The binder covers a patch of a Streptococcus DUF3850 domain-containing protein made of strands, their adjoining loops and a bit of helix, where hydrophobic side chains lie beside polar ones. All structures and binding effects here come from computation rather than measurement.

Target: MKKHDLKCHPQYFEAIKNGLKTFECRYNDRGFQVGDQLILREYDSQLGYSGRVLTKTVTYILSDFIGLTDNFVILSLDENSRK

Starting binder, a 94-residue minibinder: SIMEKFKKMMEELVEEMKGLSKEELKKKAKETAKELKEKFANASTPEKLMAGAVIMSAMNIASGRSLEKAMASFLLNLDQGLEWLREHGVDVSS

Modelled complex:
């Protein structure tokens, strides 16, 4: 199980926190695997990091379908956040 | 529009998954993934992303996520994906 530190735009951060946004579209430059943890750090390109963080577990990966690159994936997030 | 096509597809998926057992949900999600990957194998990148969002929604429902919130969640998740494509130079106009 690996932990991946990722920037997350405030709009999507809030939706993930509220359980409405249930997956992430990312390049798989990190070697994401089911069971890995995403450390999502709220980040705005003008304001920087807010200090808010969510930790989510990858529950499913859709790969090799969208076709942008071999590494474009969609990661399903578990429902529960770490405290 | 392309968006309307996938919204309708998502509505049908949600209706089909109502009342299914846990095992039936898992089977339906796997079938949905196979069918959509085949159907959209040669589609445009935005269409593949939209089909991918339907697949991911089915997987979420099969894992216990709310059916009642599935359409709203689908639209929000799709919005991120389309924005990501736009940021990477893909024309996503619908």
């Amino acid at each position: 199980m690996k932990k991946h530190d990722l920037k997350c735009h405030p709009q999507y951060f809030e939706a993930i926190k509220n359980g409405l946004k249930t997956f992430e579209c990312r390049y798989n430059d990190r070697g994401f695997q089911v069971g890995d943890q995403l450390i999502l750090r709220e980040y705005d390109s003008q304001l920087g990091y807010s200090g808010r963080v969510l930790t989510k577990t990858v529950t499913y990966i859709l790969s090799d379908f969208i076709g942008l690159t071999d590494n474009f994936v969609i990661l399903s997030l578990d429902e529960n956040s770490r405290k | 529009s392309i968006m309307e096509k996938f919204k309708k597809m998502m509505e049908e998926l949600v209706e089909e998954m109502k009342g299914l057992s846990k095992e039936e949900l898992k089977k339906k999600a796997k079938e949905t993934a196979k069918e959509l990957k085949e159907k959209f194998a040669n589609a445009s990148t935005p269409e593949k992303l939209m089909a991918g969002a339907v697949i991911m929604s089915a997987m979420n429902i099969a894992s216990g996520r709310s059916l009642e919130k599935a359409m709203a969640s689908f639209l929000l998740n799709l919005d991120q994906g389309l924005e990501w494509l736009r940021e990477h130079g893909v024309d996503v106009s619908s």

Each mutant carries a substitution in the binder and is compared with the incumbent, the best design so far.

## Mutant 1: L49A

Binder Leu49, in helix 3, only grazes target Cys25, Ile66 and Ile74. What does L49A do to the interaction?

Result: It is predicted to loosen it greatly, and no reliable pose emerges. Such light contacts hardly explain this, though leucine may fill space or support the binder's fold in a way alanine cannot.

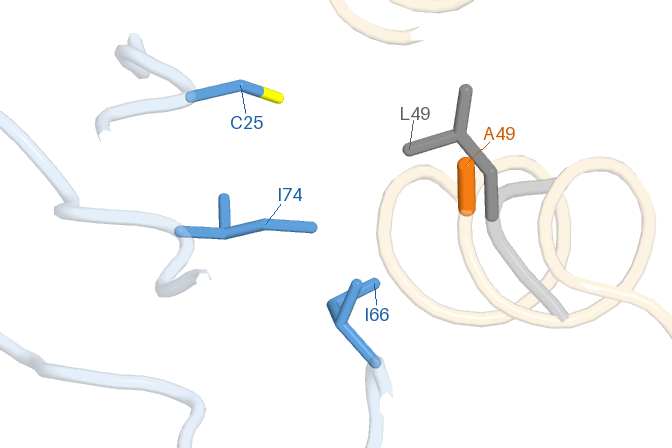
L49A near target Cys25, Ile66 and Ile74, with the old side chain gray, the new one orange and target residues blue. Dashes in these pictures mark polar contacts in a single prediction; some don't hold up in repeat predictions, and the text doesn't count them.

## Mutant 2: F40D

Binder Phe40, in helix 2, brushes target Phe65. What consequence does F40D have for binding?

Result: Essentially none is predicted, so the incumbent stays. Asp40 rests against target Phe65. The site is probably peripheral enough to tolerate a charge.

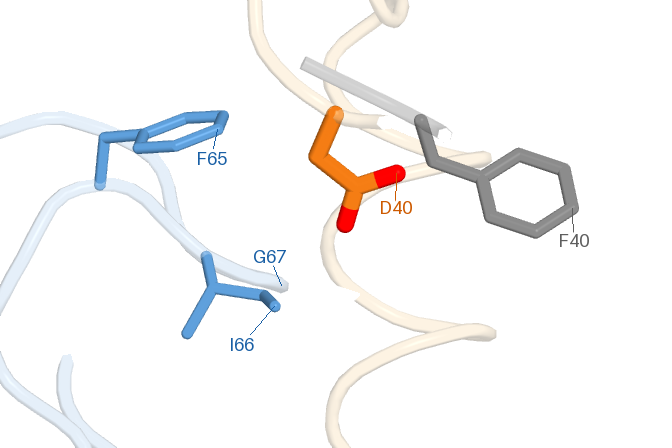
F40D beside target Phe65, Ile66 and Gly67.

## Mutant 3: S73N

Binder Ser73, in helix 4, touches target Leu20 and hydrogen-bonds to its backbone and to Thr22. What is the verdict on S73N: tighter, looser or the same?

Result: Tighter, by prediction, and this becomes the incumbent. Asn73 hydrogen-bonds to both the side chain and backbone of target Thr22 and lies against Lys21 and Phe23. The longer amide, able to donate and accept hydrogen bonds, seems to fit this stretch better. Elsewhere, binder Lys48 gains a salt bridge to target Asp70.

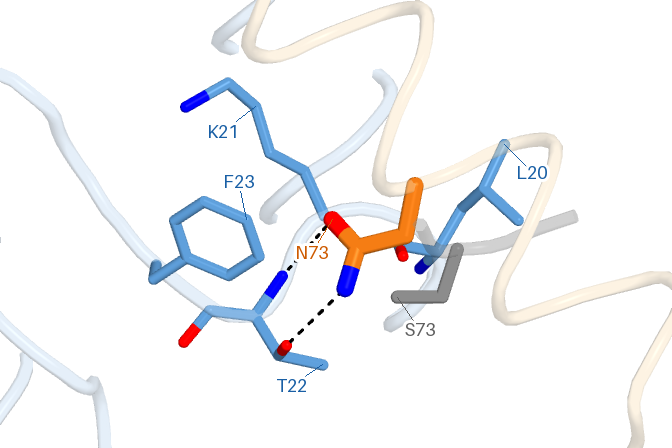
S73N with target Leu20, Lys21, Thr22 and Phe23.

## Mutant 4: M56L

Binder Met56, in helix 3, nestles among target Phe23, Tyr60, Leu62, Ile74 and Ser76. Does M56L bind more tightly or more loosely than the incumbent?

Result: Far more loosely in the model, which finds no convincing placement. Leucine is also hydrophobic, but shorter and branched, so this pocket probably needs methionine's reach and flexibility.

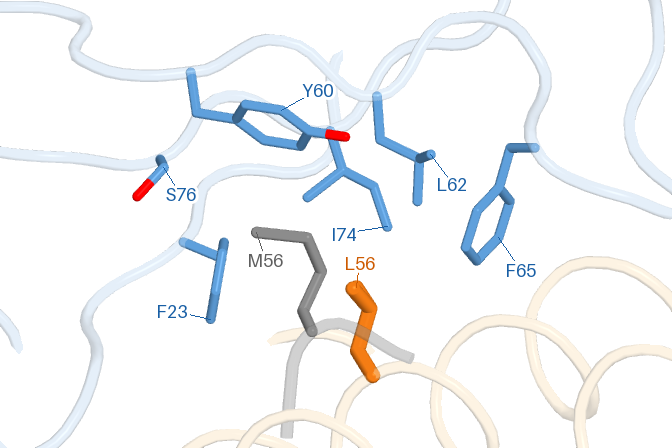
M56L amid target Phe23, Tyr60, Leu62, Phe65, Ile74 and Ser76.

## Mutant 5: L76G

Binder Leu76, in helix 4, leans on target Leu20. Say we engineer L76G: gain, loss or no real change?

Result: A large predicted loss, with the pose left uncertain. Glycine removes the hydrophobic side chain and tends to destabilize helices, and either effect could be responsible.

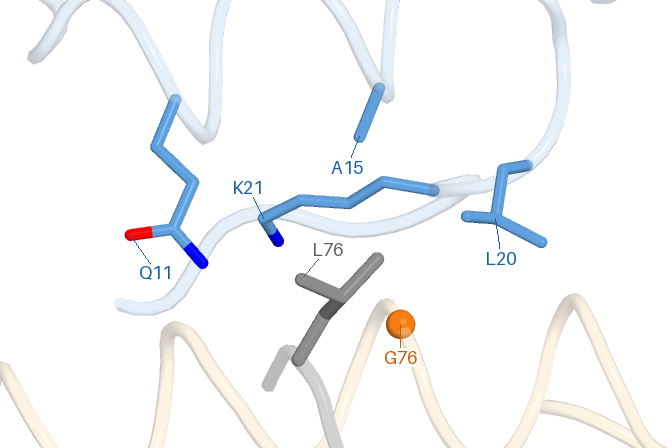
L76G near target Gln11, Ala15, Leu20 and Lys21.

## Mutant 6: A53I

Binder Ala53, in helix 3, touches target Phe23. Should A53I be a priority when choosing binders to make?

Result: Yes; predicted binding rises sharply, and the substitution joins S73N in the incumbent. Ile53 keeps target Phe23 and reaches Cys25, while binder Leu49 shifts from that cysteine toward target Ile74. The larger side chain likely fills a hydrophobic gap that alanine leaves open.

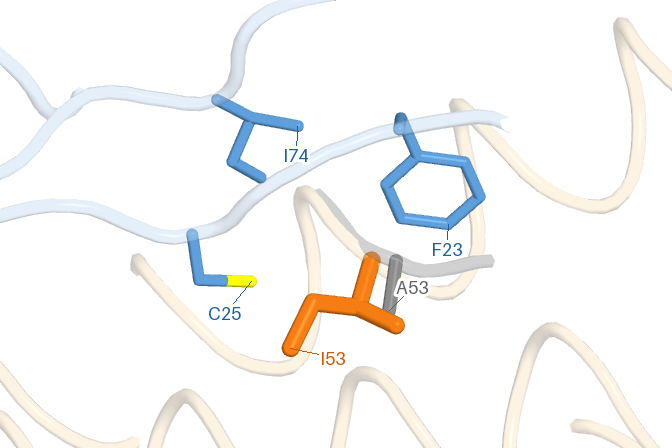
A53I with target Phe23, Cys25 and Ile74.

## Mutant 7: N73S

Binder Asn73 still hydrogen-bonds to target Thr22 and touches Lys21 and Phe23. With Ile53 present, what does the reversion N73S do to the interaction?

Result: It loosens the modelled interaction, so asparagine stays. Ser73 falls back on target Leu20 without bonding to Thr22, and binder Asn77 loses its hydrogen bond to the backbone of target Phe23. Asparagine's advantage apparently holds in both backgrounds.

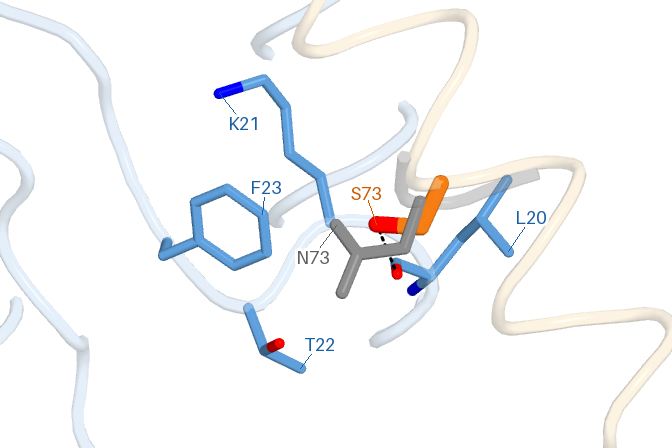
N73S alongside target Leu20, Lys21, Thr22 and Phe23.

## Mutant 8: R65S

Binder Arg65, in the loop before helix 4, hydrogen-bonds to the backbone of target Gly19. What consequence does R65S have?

Result: Computed binding is about unchanged, and the incumbent stands. Ser65 makes no lasting contact with the target. The lost bond is probably worth little, as is common where water can replace a flexible partner.

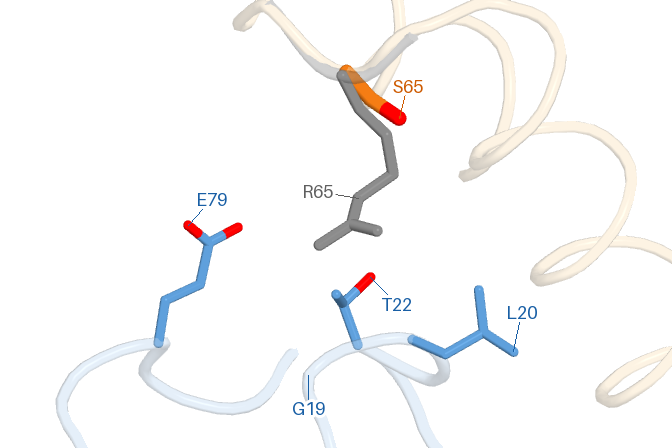
R65S near target Gly19, Leu20, Thr22 and Glu79.

## Mutant 9: N77W

Binder Asn77, in helix 4, hydrogen-bonds to target Lys21 and the Phe23 backbone, and sits against Phe23 and Cys25. Is N77W tighter, looser or the same?

Result: Much looser, by prediction, with no trustworthy arrangement of the complex. Tryptophan's bulky rings probably cannot fit here or reproduce the amide's hydrogen bonds.

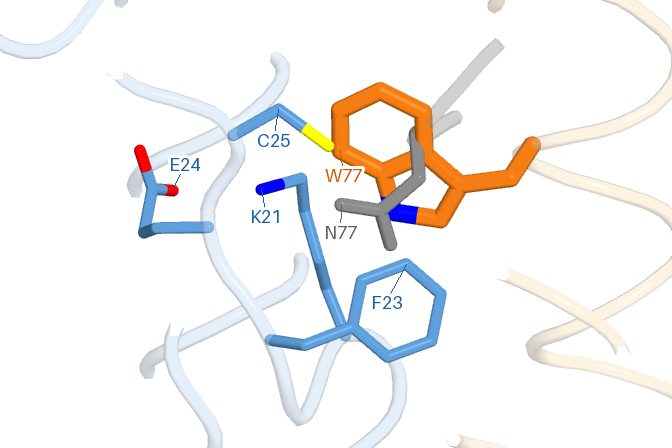
N77W by target Lys21, Phe23, Glu24 and Cys25.

## Mutant 10: K48R

Binder Lys48, in helix 3, lies on target Phe65 and forms a salt bridge with Asp70. Does K48R bind more tightly or more loosely than the incumbent?

Result: Neither; it is expected to bind about as well, and lysine remains. Arg48 keeps target Phe65 but drops the salt bridge, suggesting that this charge pair contributes little.

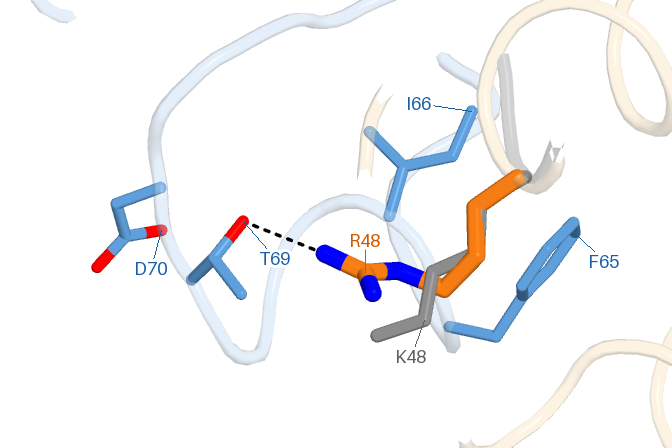
K48R with target Phe65, Ile66, Thr69 and Asp70.

## Mutant 11: L49Y

Binder Leu49 now packs against target Phe72 and Ile74. Suppose we introduce L49Y: gain, loss or no real change?

Result: A heavy loss in predicted binding. Tyr49 meets target Cys25 and Ile74 but leaves Phe72, and distant contacts slip, including binder Lys37 on target Asp64. Since alanine also fares badly, the site seems to need a particular size and shape.

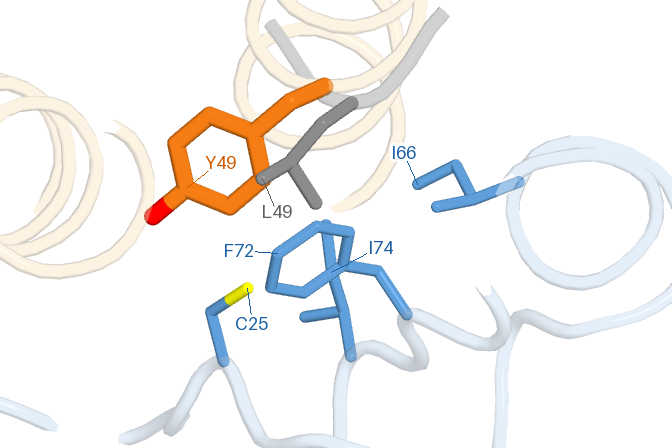
L49Y among target Cys25, Ile66, Phe72 and Ile74.

## Mutant 12: K69I

Binder Lys69, in helix 4, rests on target Leu20. Does K69I deserve priority?

Result: No; predicted binding falls. Ile69 scarcely reaches target Leu20. Lysine's long hydrocarbon stem may cover that leucine better than a shorter, branched side chain can.

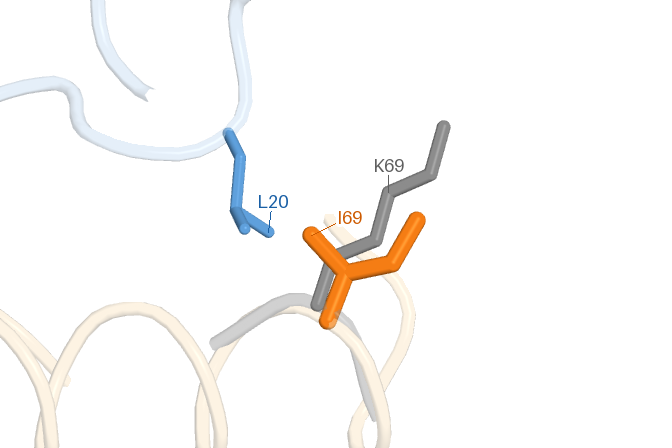
K69I next to target Leu20.

## Mutant 13: L49P

The incumbent still has Leu49 against target Phe72 and Ile74. What does L49P do to the interaction?

Result: It is predicted to loosen it. Pro49 touches target Leu68 and Phe72 but not Ile74, while binder Thr45 and Val90 lose target Phe72. Proline may both underfill the site and strain helix 3. The contacts do not explain why the penalty is milder than for alanine or tyrosine.

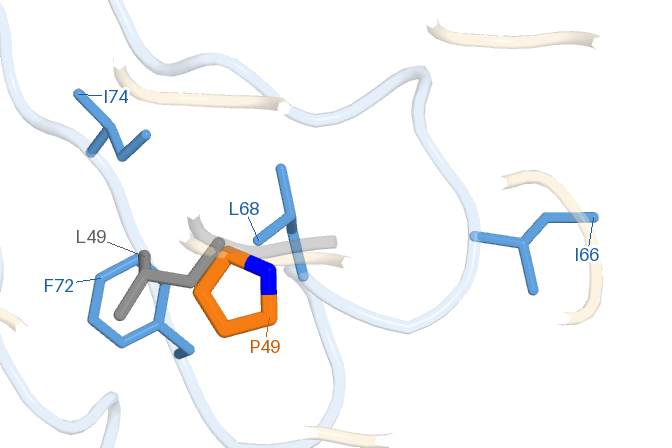
L49P with target Ile66, Leu68, Phe72 and Ile74.

## Mutant 14: E83P

Binder Glu83, in helix 4, touches and hydrogen-bonds to target Tyr12. What consequence does E83P have?

Result: Modelled binding becomes much weaker. Pro83 has no stable target contact. The backbone of binder Gln80 also loses its hydrogen bond to target Tyr12, although binder Asp79 gains one. Proline likely distorts the helix, so the missing glutamate may be only part of the cost.

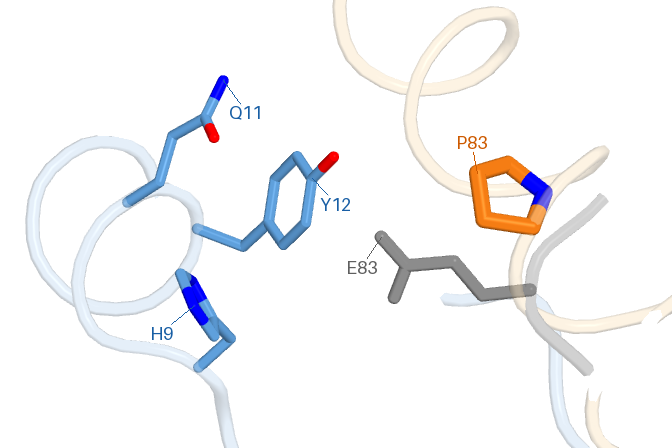
E83P near target His9, Gln11 and Tyr12.

## Mutant 15: L76F

Binder Leu76 now contacts target Tyr12, Leu20 and Lys21. What is the verdict on L76F?

Result: Far looser, as computed. Phe76 keeps target Leu20 and Lys21 but trades Tyr12 for Ala15, and far away binder Lys37 loses its salt bridge to target Asp64. The ring may push the whole binder out of position. Together with the glycine mutant, this suggests that leucine's intermediate size matters.

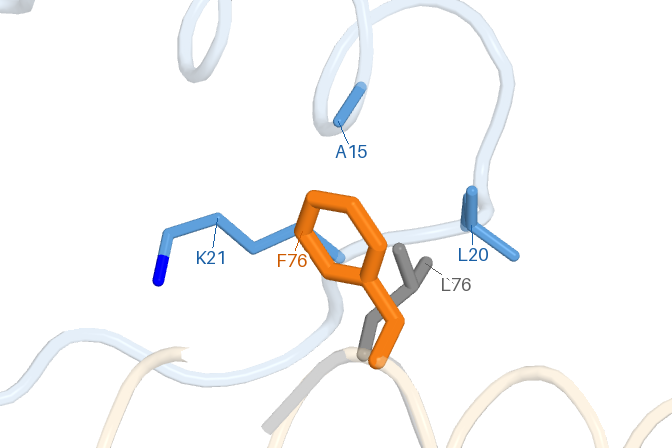
L76F with target Ala15, Leu20 and Lys21, the old binder laid onto the new pose.

## Mutant 16: W84I

Binder Trp84, in helix 4, hydrogen-bonds to the backbone of target Cys25 and packs against Arg26, Tyr27 and Phe72. Does W84I bind more tightly or more loosely than the incumbent?

Result: More tightly, by prediction, making it the new incumbent. Ile84 gives up the hydrogen bond but keeps the same packing partners, and binder His88 gains target Phe72 as binder Leu49 loses it. A compact side chain may let the helix settle more comfortably.

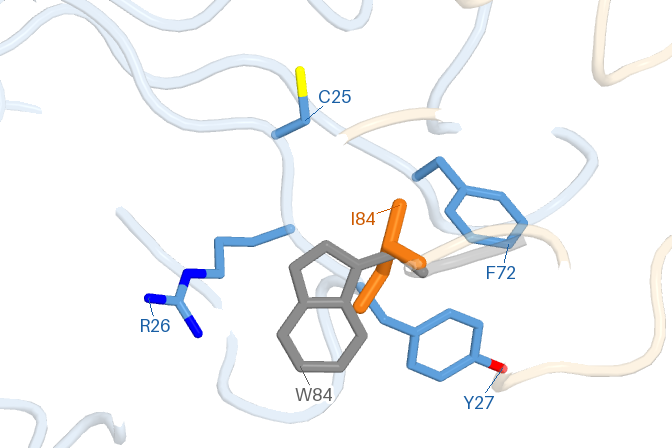
W84I with target Cys25, Arg26, Tyr27 and Phe72.

## What the target wants

The best design combines S73N, A53I and W84I. It has a confidently modelled interface and is predicted to bind far better than the starting binder.

Final binder: SIMEKFKKMMEELVEEMKGLSKEELKKKAKETAKELKEKFANASTPEKLMAGIVIMSAMNIASGRSLEKAMANFLLNLDQGLEILREHGVDVSS

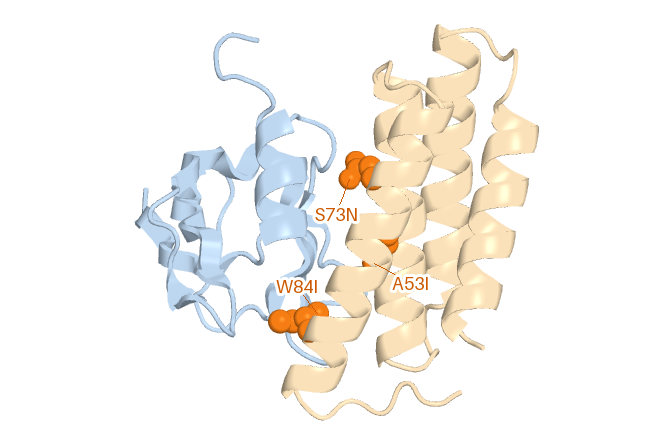
The whole final complex, with the target pale blue, the binder pale orange and side chains that differ from the start as orange spheres.

The predictions favor closely fitted hydrophobic side chains on binder helix 3: leucine at 49 by target Ile74, isoleucine at 53 over target Phe23 and Cys25, and methionine at 56 among target Phe23, Tyr60, Leu62 and Ile74.

On binder helix 4, they favor asparagines at 73 and 77, hydrogen-bonding along target Lys21 to Phe23. Binder Lys69 and Leu76 cover target Leu20, Glu83 meets target Tyr12, and isoleucine suits position 84, by target Tyr27 and Phe72, better than tryptophan does.

Binder positions 40, 48 and 65 tolerate the substitutions tried. The predictions argue against aromatic rings at 49, 76 and 77, against alanine at 49, glycine at 76 or proline at 49 and 83, and against shorter, branched replacements for Met56 and Lys69.